The target is a nuclease from Burkholderiales.

Target sequence: MAALVWPAASHAWPARVQRVADGDTVWVQRLHITAPPGKPQLVRLQGIDAPEGCQAGGDAATQALRARVLNEVVELTPLGDDVHGRLLARVHLGGHDVGRDLVLQGLAWSYRYKGDPGPYAAEEAAARQARRGLFAAGAPEPQPPRAFRQQHGRCVYQHGHPQQRP

Starting minibinder sequence: MIEILKTIIKILKIMQLILRTIYRALEAIKNAIKDSDPELAEKLEEIMQKIHKLFIKAVALKLHVEKKLKKEEEKAEEEEQ

Computed backbone of the complex, before any changes:
């Protein structure tokens, strides 16, 4: 009896990526065989932390994610909601972990919390060693996105383009 | 090339309808017999999961073909200008 009480959040489900908001956040519509696609819902890629859209590296991360997943069918493995009510999920496209690939390419950091280097620490280290993206030679690495938000606030969108607050 | 892509999209829409219809029929049978023949119900569920995967693949392919069609239509418009 107790072994039959598994959280539904452990099951992956297919969705179409309707829009890419930034380098770690997408809007998806869940696909159903017996019903129309679900209402768009906001999904944060679990385990990564991409630059803010108005931060250095943010446009590159956003465009790379957009090129990879926009209007594609992905598999979402839900892992819960964050404090903002966004669905936290691992995202796979064609069997590949999209978040892992972004970190490996130097387009995002592994999500760090209280000394935990996060699920993609090895991929981040590889991207640093290869000097990819955020870690490119000849430029300082951008500050972590949390620090950027604390210093500059959230991005403001003018004509669809993210801008820093004055 | 545009008409071929449109034909593929139509075929994929029909395929999705057929797969959905079969899925619903098997689901109804599975639910009707799940208490009296749980082994057959489980086998029906296994087939239903394969149909679901094929339906999702058909959706993904249709989206891909629609993207190609849009590009071909835009290309033809630009060449006409």
């Amino acid at each position: 009896m107790a072994a039959l009480v598994w959280p539904a959040a452990s099951h992956a489900w297919p969705a179409r990526v309707q829009r890419v908001a930034d380098g770690d956040t997408v809007w998806v519509q869940r696909l159903h065989i017996t019903a129309p696609p679900g209402k768009p819902q906001l999904v944060r890629l679990q385990g990564i932390d991409a630059p803010e859209g108005c931060q250095a590296g943010g446009d590159a991360a956003t465009q790379a994610l957009r090129a990879r997943v926009l209007n594609e069918v992905v598999e979402l493995t839900p892992l819960g909601d964050d404090v903002h009510g966004r669905l936290l999920a691992r995202v796979h496209l064609g069997g590949h972990d999209v978040g892992r690939d972004l970190v490996l390419q130097g387009l995002a950091w592994s999500y760090r919390y209280k000394g935990d280097p996060g699920p993609y620490a090895a991929e981040e280290a590889a991207a640093r060693q290869a000097r990819r993206g955020l870690f490119a030679a000849g430029a300082p690495e951008p500050q972590p996105p949390r620090a950027f938000r604390q210093q500059h606030g959230r991005c403001v969108y003018q004509h669809g383009h993210p801008q820093q607050r004055p | 090339m545009i008409e071929i892509l449109k034909t593929i999209i139509k075929i994929l829409k029909i395929m999705q309808l057929i797969l959905r219809t079969i899925y619903r029929a098997l689901e109804a049978i599975k639910n009707a017999i799940k208490d009296s023949d749980p082994e057959l119900a489980e086998k029906l569920e296994e087939i239903m999961q394969k149909i679901h995967k094929l339906f999702i693949k058909a959706v993904a392919l249709k989206l891909h073909v629609e993207k190609k069609l849009k590009k071909e239509e835009e290309k033809a418009e630009e060449e006409e200008q």

All structures and binding effects here are model predictions, so experiments might show something different.

The first variant changes the binder's second helix: F to Y at position 55, V to I at position 59 and L to Y at position 63. With these mutations it is predicted to be a weaker binder than the starting design, which is kept. Y55 still rests against target I33, and I59, like the valine, only grazes target L31 and V73. Y63 keeps the leucine's contact with target R16, adds packing against N71 and V73, and forms a backbone hydrogen bond with N71. Elsewhere, binder H52 loses contact with target P14. The added contacts bring no net benefit, and no single mutation can be blamed.

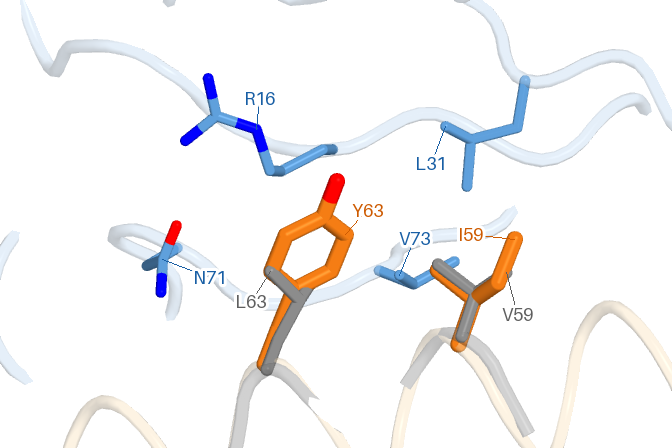
L to Y at position 63 and V to I at position 59, with old side chains in gray, new ones in orange and target R16, L31, N71 and V73 in blue. Here and below, any dashes link polar atoms that lie close in one sampled model; the text goes by what most predictions agree on, which may be fewer bonds.

In the variant with F to V at position 55 alone, the modelled interaction is greatly weakened, so the starting design stays. Both side chains touch target I33. Binder R20 gains a hydrogen bond to the backbone of target H32, while binder H52 parts from target P14. Valine offers much less nonpolar surface than a phenyl ring, so it probably fits against I33 less well.

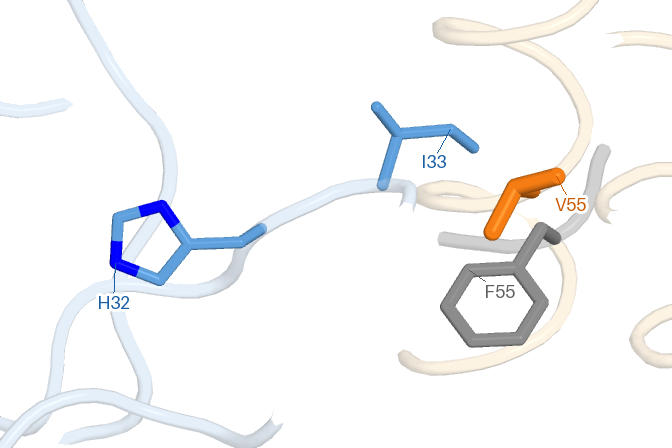
F to V at position 55, beside target H32 and I33.

The variant combining R to L at position 24, F to V at position 55 and I to V at position 56 is predicted to bind far less tightly than the starting design and is dropped. L24 still touches target T34 but cannot make the arginine's hydrogen bond to its backbone. V56 keeps target P14 and loses L31, while V55 stays on target I33, with the same changes at binder R20 and H52 as before. Since V55 was very costly alone, the effect of the other two mutations is unclear.

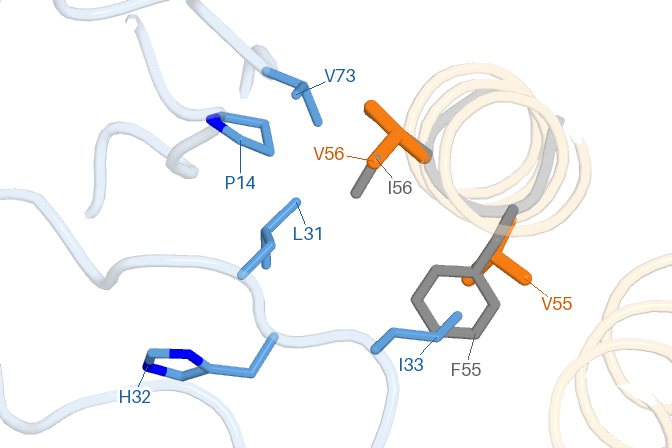
I to V at position 56 and F to V at position 55, with target P14, L31, H32, I33 and V73.

What E to D at position 27 does to predicted binding is leave it about as it is, and the mutation is not adopted. E27, on the binder's first helix, only brushes target T34, and the shorter aspartate makes no lasting contact. That glancing touch appears to contribute little.

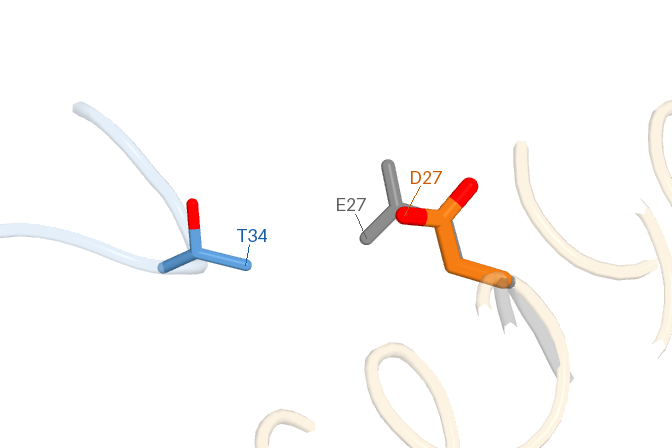
E to D at position 27, near target T34.

A binder with Y to F at position 23, F to K at position 55 and L to M at position 63 is predicted to be far weaker than the starting design, which remains the best design so far. Originally, Y23 lies against target I33 and T34, F55 against I33, and L63 against R16. The variant cannot be placed reliably on the target, so its contacts are unknown. A charged lysine beside the nonpolar I33 is a plausible problem, though this variant does not isolate it.

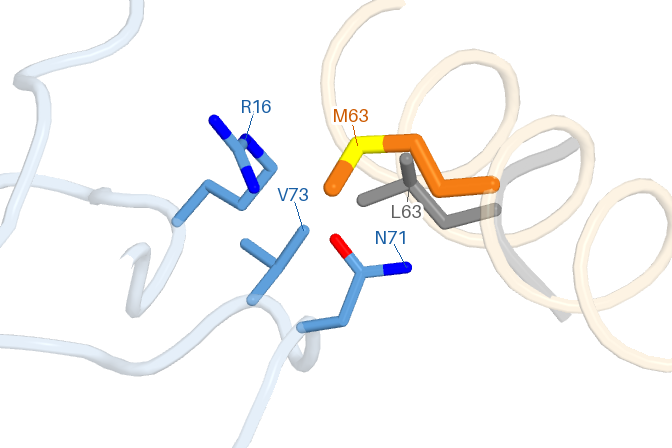
L to M at position 63, with the variant overlaid on the earlier design's pose near target R16, N71 and V73.

In the variant with V to I at position 59 alone, the computed interaction is strengthened. This becomes the best design so far, and I59 is carried forward. Where valine only skimmed target L31 and V73, isoleucine packs against L31, and its extra carbon probably closes a small gap between nonpolar surfaces. The first variant contained the same mutation, which shows how accompanying changes can mask a useful one.

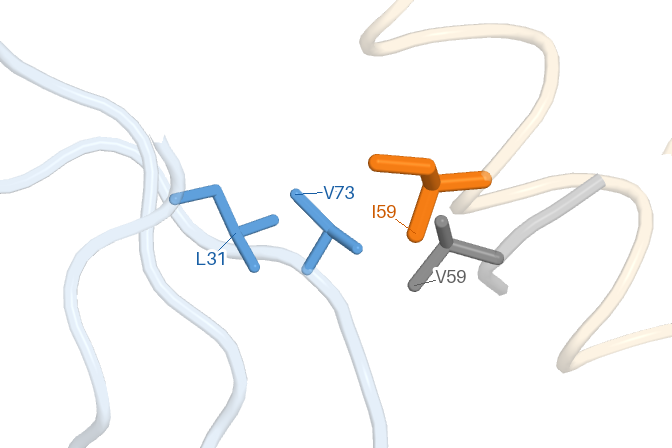
V to I at position 59, beside target L31 and V73.

The variant with L to V at position 19, R to Y at position 24 and L to N at position 63 is expected to bind much less tightly than the best design so far and is discarded. Before the changes, L19 grazes target I33, R24 hydrogen bonds to the backbone of target T34, and L63 lies against target R16 and N71. No dependable arrangement emerges afterward, so contacts cannot explain the loss.

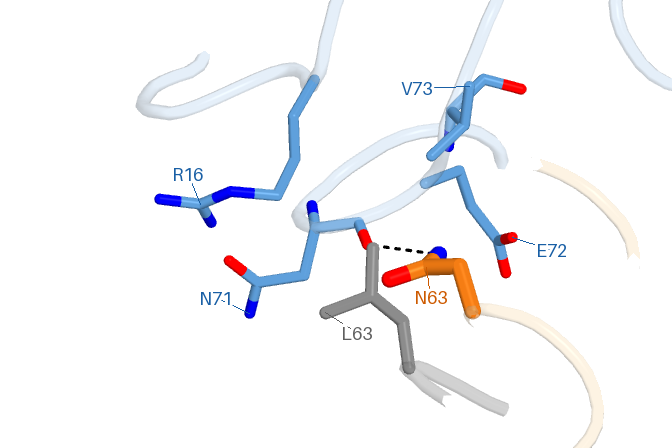
L to N at position 63, with target R16, N71, E72 and V73.

Together, R to F at position 24, E to D at position 27 and E to R at position 42 leave predicted binding about the same, and none is kept. F24 gives up the hydrogen bond to the backbone of target T34 and packs against that residue instead. D27 loses its light touch on T34, and position 42 has no stable target contact with either charge. The hydrogen bond from position 24 seems dispensable, perhaps because packing can replace it.

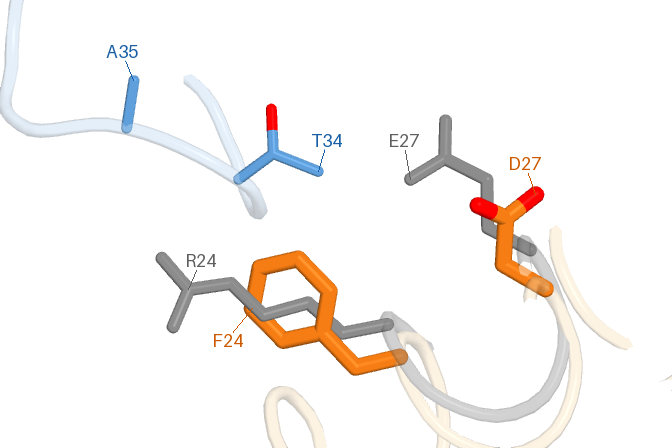
R to F at position 24 and E to D at position 27, near target T34 and A35.

With R to M at position 20, E to K at position 46 and L to M at position 63, the binder is predicted to be much weaker than the best design so far, which stands. R20 had both packed against target I33 and hydrogen bonded to its backbone, L63 had met target R16 and N71, and E46 had no lasting contact. The variant's placement is uncertain. Methionine cannot donate the arginine's hydrogen bond, which makes position 20 a reasonable suspect, but the other mutations may contribute.

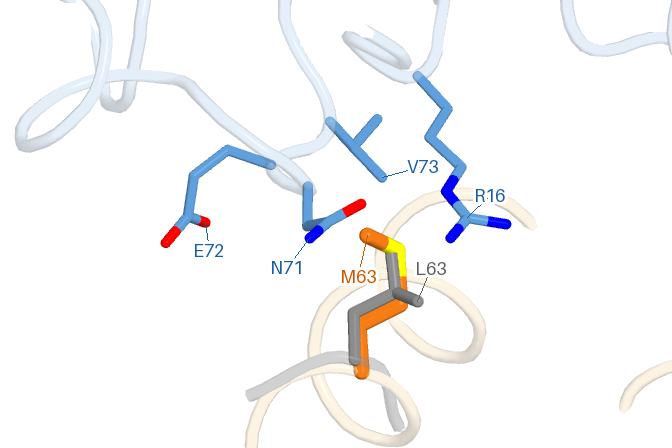
L to M at position 63, beside target R16, N71, E72 and V73.

In the variant with K to R at position 68, the modelled interaction is preserved, and the lysine is retained. Neither side chain makes a steady contact with the target from this position on the second helix. The swap also conserves the positive charge, so the target presumably sees little difference.

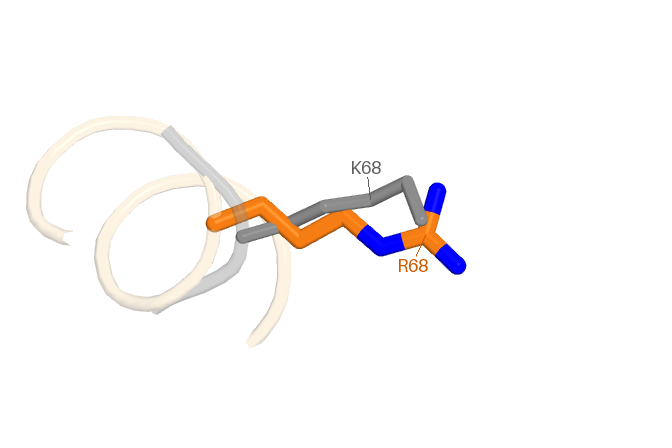
K to R at position 68, with no target residue near enough to draw.

The variant with Y to F at position 23 is predicted to bind about as tightly as the best design so far, so Y23 stays. Phenylalanine lies against target I33 and T34 just as tyrosine does, suggesting that the ring does the work and the hydroxyl adds little. It also suggests that the large loss in the earlier variant containing F23 owed more to K55 or M63.

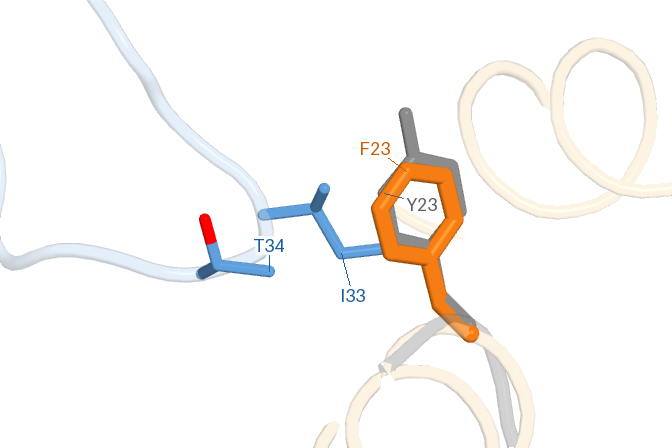
Y to F at position 23, beside target I33 and T34.

The joint effect of E to Q at position 42, F to W at position 55 and L to Q at position 63 is to weaken predicted binding, and all are set aside. The binder shifts on the target, with position 42 still out of contact. W55 reaches target P14, L31 and H32 as well as I33. Q63 leaves target R16 and N71 to pack against E72 and V73, hydrogen bonding to E72 and the V73 backbone. Meanwhile binder I56 and I59 lose target L31, I59 moves onto target V73, and binder A60 loses V73. The new contacts apparently fail to repay the disturbed nonpolar packing.

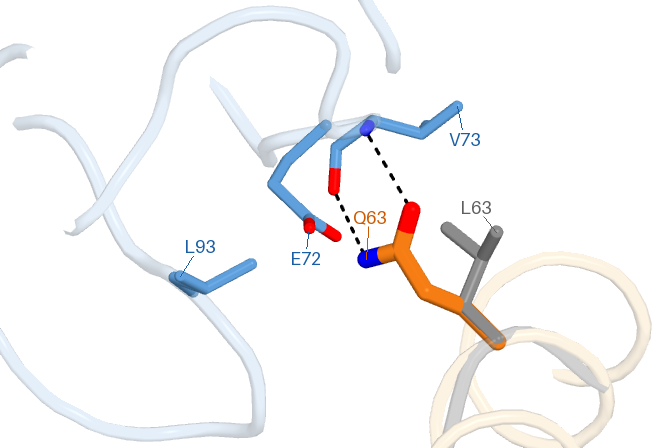
L to Q at position 63, with the old binder overlaid on the new pose near target E72, V73 and L93.

A binder carrying E to R at position 42, F to A at position 55 and I to E at position 59 is computed to be weaker than the best design so far and is not kept. R42 makes no stable contact, A55 still touches target I33, and E59 only grazes target L31. Binder R20 gains contact with target T34, and binder Y23 and H52 with target H32. Removing a ring and putting a carboxylate beside a leucine are both likely costs. The contacts do not settle why the loss is milder than with valine at position 55.

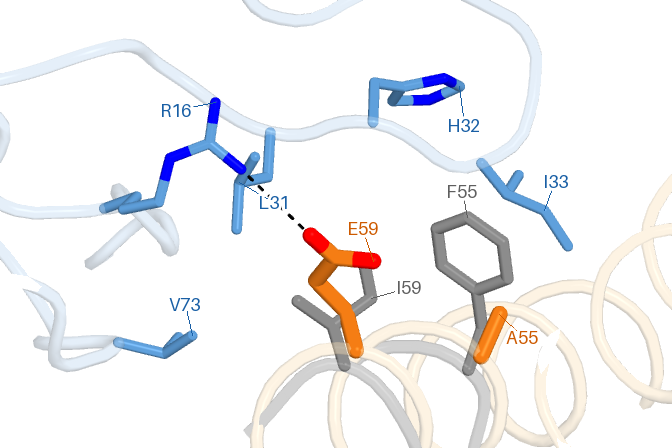
F to A at position 55 and I to E at position 59, with target R16, L31, H32, I33 and V73.

In the variant with I to L at position 56, the predicted interaction is weakened, so I56 is retained. Both residues pack against target P14 and L31, leaving the result unexplained by contacts. Since the two are isomers, shape is the likely difference: isoleucine branches closer to the backbone and may fit this spot more snugly.

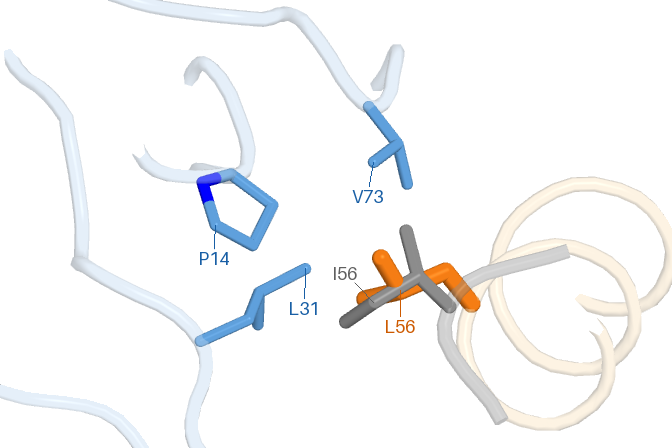
I to L at position 56, near target P14, L31 and V73.

The variant with R to K at position 24, L to F at position 40 and H to F at position 52 is predicted to bind more tightly than the best design so far and replaces it, with all three mutations carried forward. K24 packs against target T34 in place of the arginine's hydrogen bond, and position 40 has no steady contact before or after. H52 touched only target I33 in the preceding best design, whereas F52 spans P14, H32 and I33. A larger, less polar ring covering this patch is the likeliest source of the gain, though no variant tests it alone.

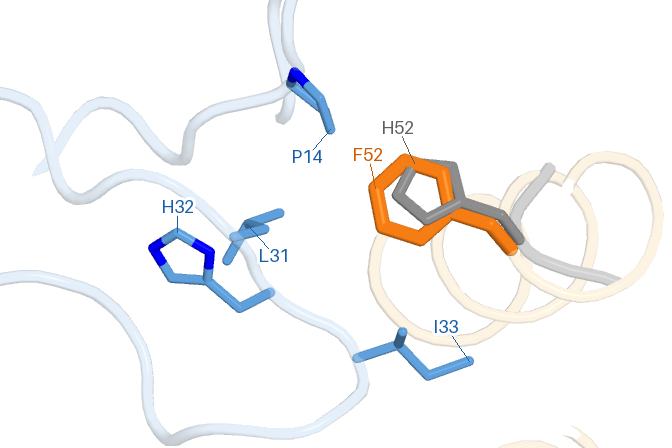
H to F at position 52, with target P14, L31, H32 and I33.

Changing I to T at position 29 leaves computed binding essentially as it is, and the mutation is not taken up. Neither residue at this first-helix position holds a contact with the target, which probably explains why a smaller, more polar side chain is tolerated.

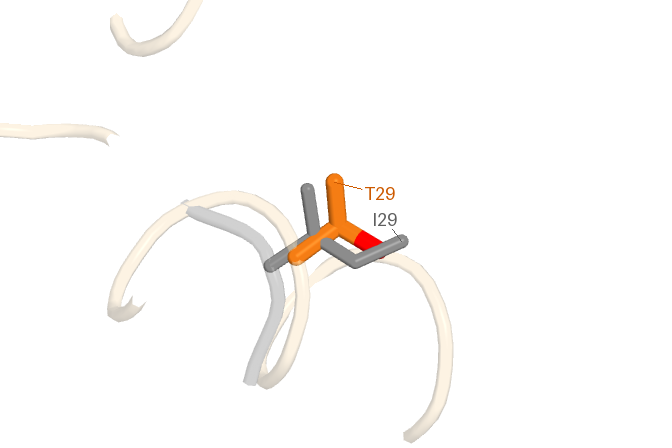
I to T at position 29, with no target residue close enough to show.

With R to E at position 20, K to I at position 24 and L to F at position 63, the binder is predicted to be far weaker than the best design so far and is rejected. The mutations replace the residues touching target I33, T34, and the R16 and N71 pair, respectively, and no trustworthy bound structure results. Glutamate reverses the charge at position 20 and cannot donate a hydrogen bond to the I33 backbone. That may matter, but so may the bulkier ring at position 63.

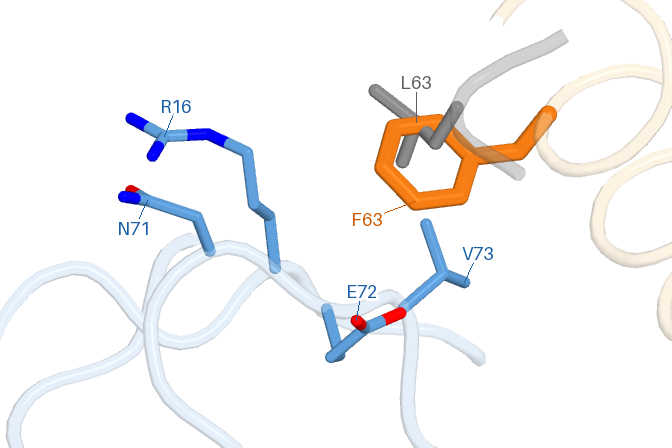
L to F at position 63, beside target R16, N71, E72 and V73.

The best design overall carries R to K at position 24, L to F at position 40, H to F at position 52 and V to I at position 59. It is predicted to bind far more strongly than the starting design, and its interface is modelled with confidence.

Final sequence: MIEILKTIIKILKIMQLILRTIYKALEAIKNAIKDSDPEFAEKLEEIMQKIFKLFIKAIALKLHVEKKLKKEEEKAEEEEQ

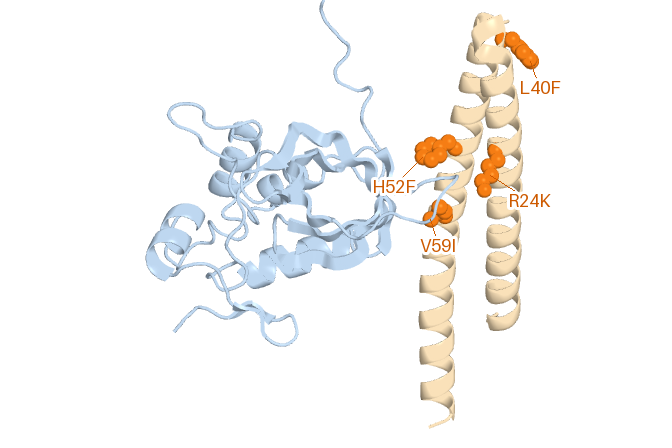
The whole final complex, with the target in pale blue, the binder in pale orange and the side chains that differ from the start as orange spheres.

Against this target, the predictions favor close nonpolar packing around its loop from L31 to T34, especially I33, and on the neighboring strand residues P14, R16, N71 and V73. On the binder's second helix, they favor phenylalanine at positions 52 and 55 against target I33, with F52 also covering P14 and H32, and isoleucine at positions 56 and 59 against target L31. Fit matters here, since even leucine at 56 or valine at 59 does worse. Binder A60, never varied, meets target V73, and binder L63 meets target R16 and N71.

On the first helix, the favored designs keep R20, which hydrogen bonds to the backbone of target I33, and an aromatic ring at position 23, either tyrosine or phenylalanine. Position 24, beside target T34, appears more permissive, accepting arginine, lysine or phenylalanine in the combinations tried. Every variant that replaces R20 or L63 fares worse, though always with other mutations present, so keeping them is the cautious choice.

The predictions argue against a small or charged residue at position 55, and less directly against a charge at position 59 or new contacts gained at the expense of packing on target L31. They show little to gain from the changes tried at binder positions 27, 29, 42 and 68, which lie at or beyond the edge of the interface.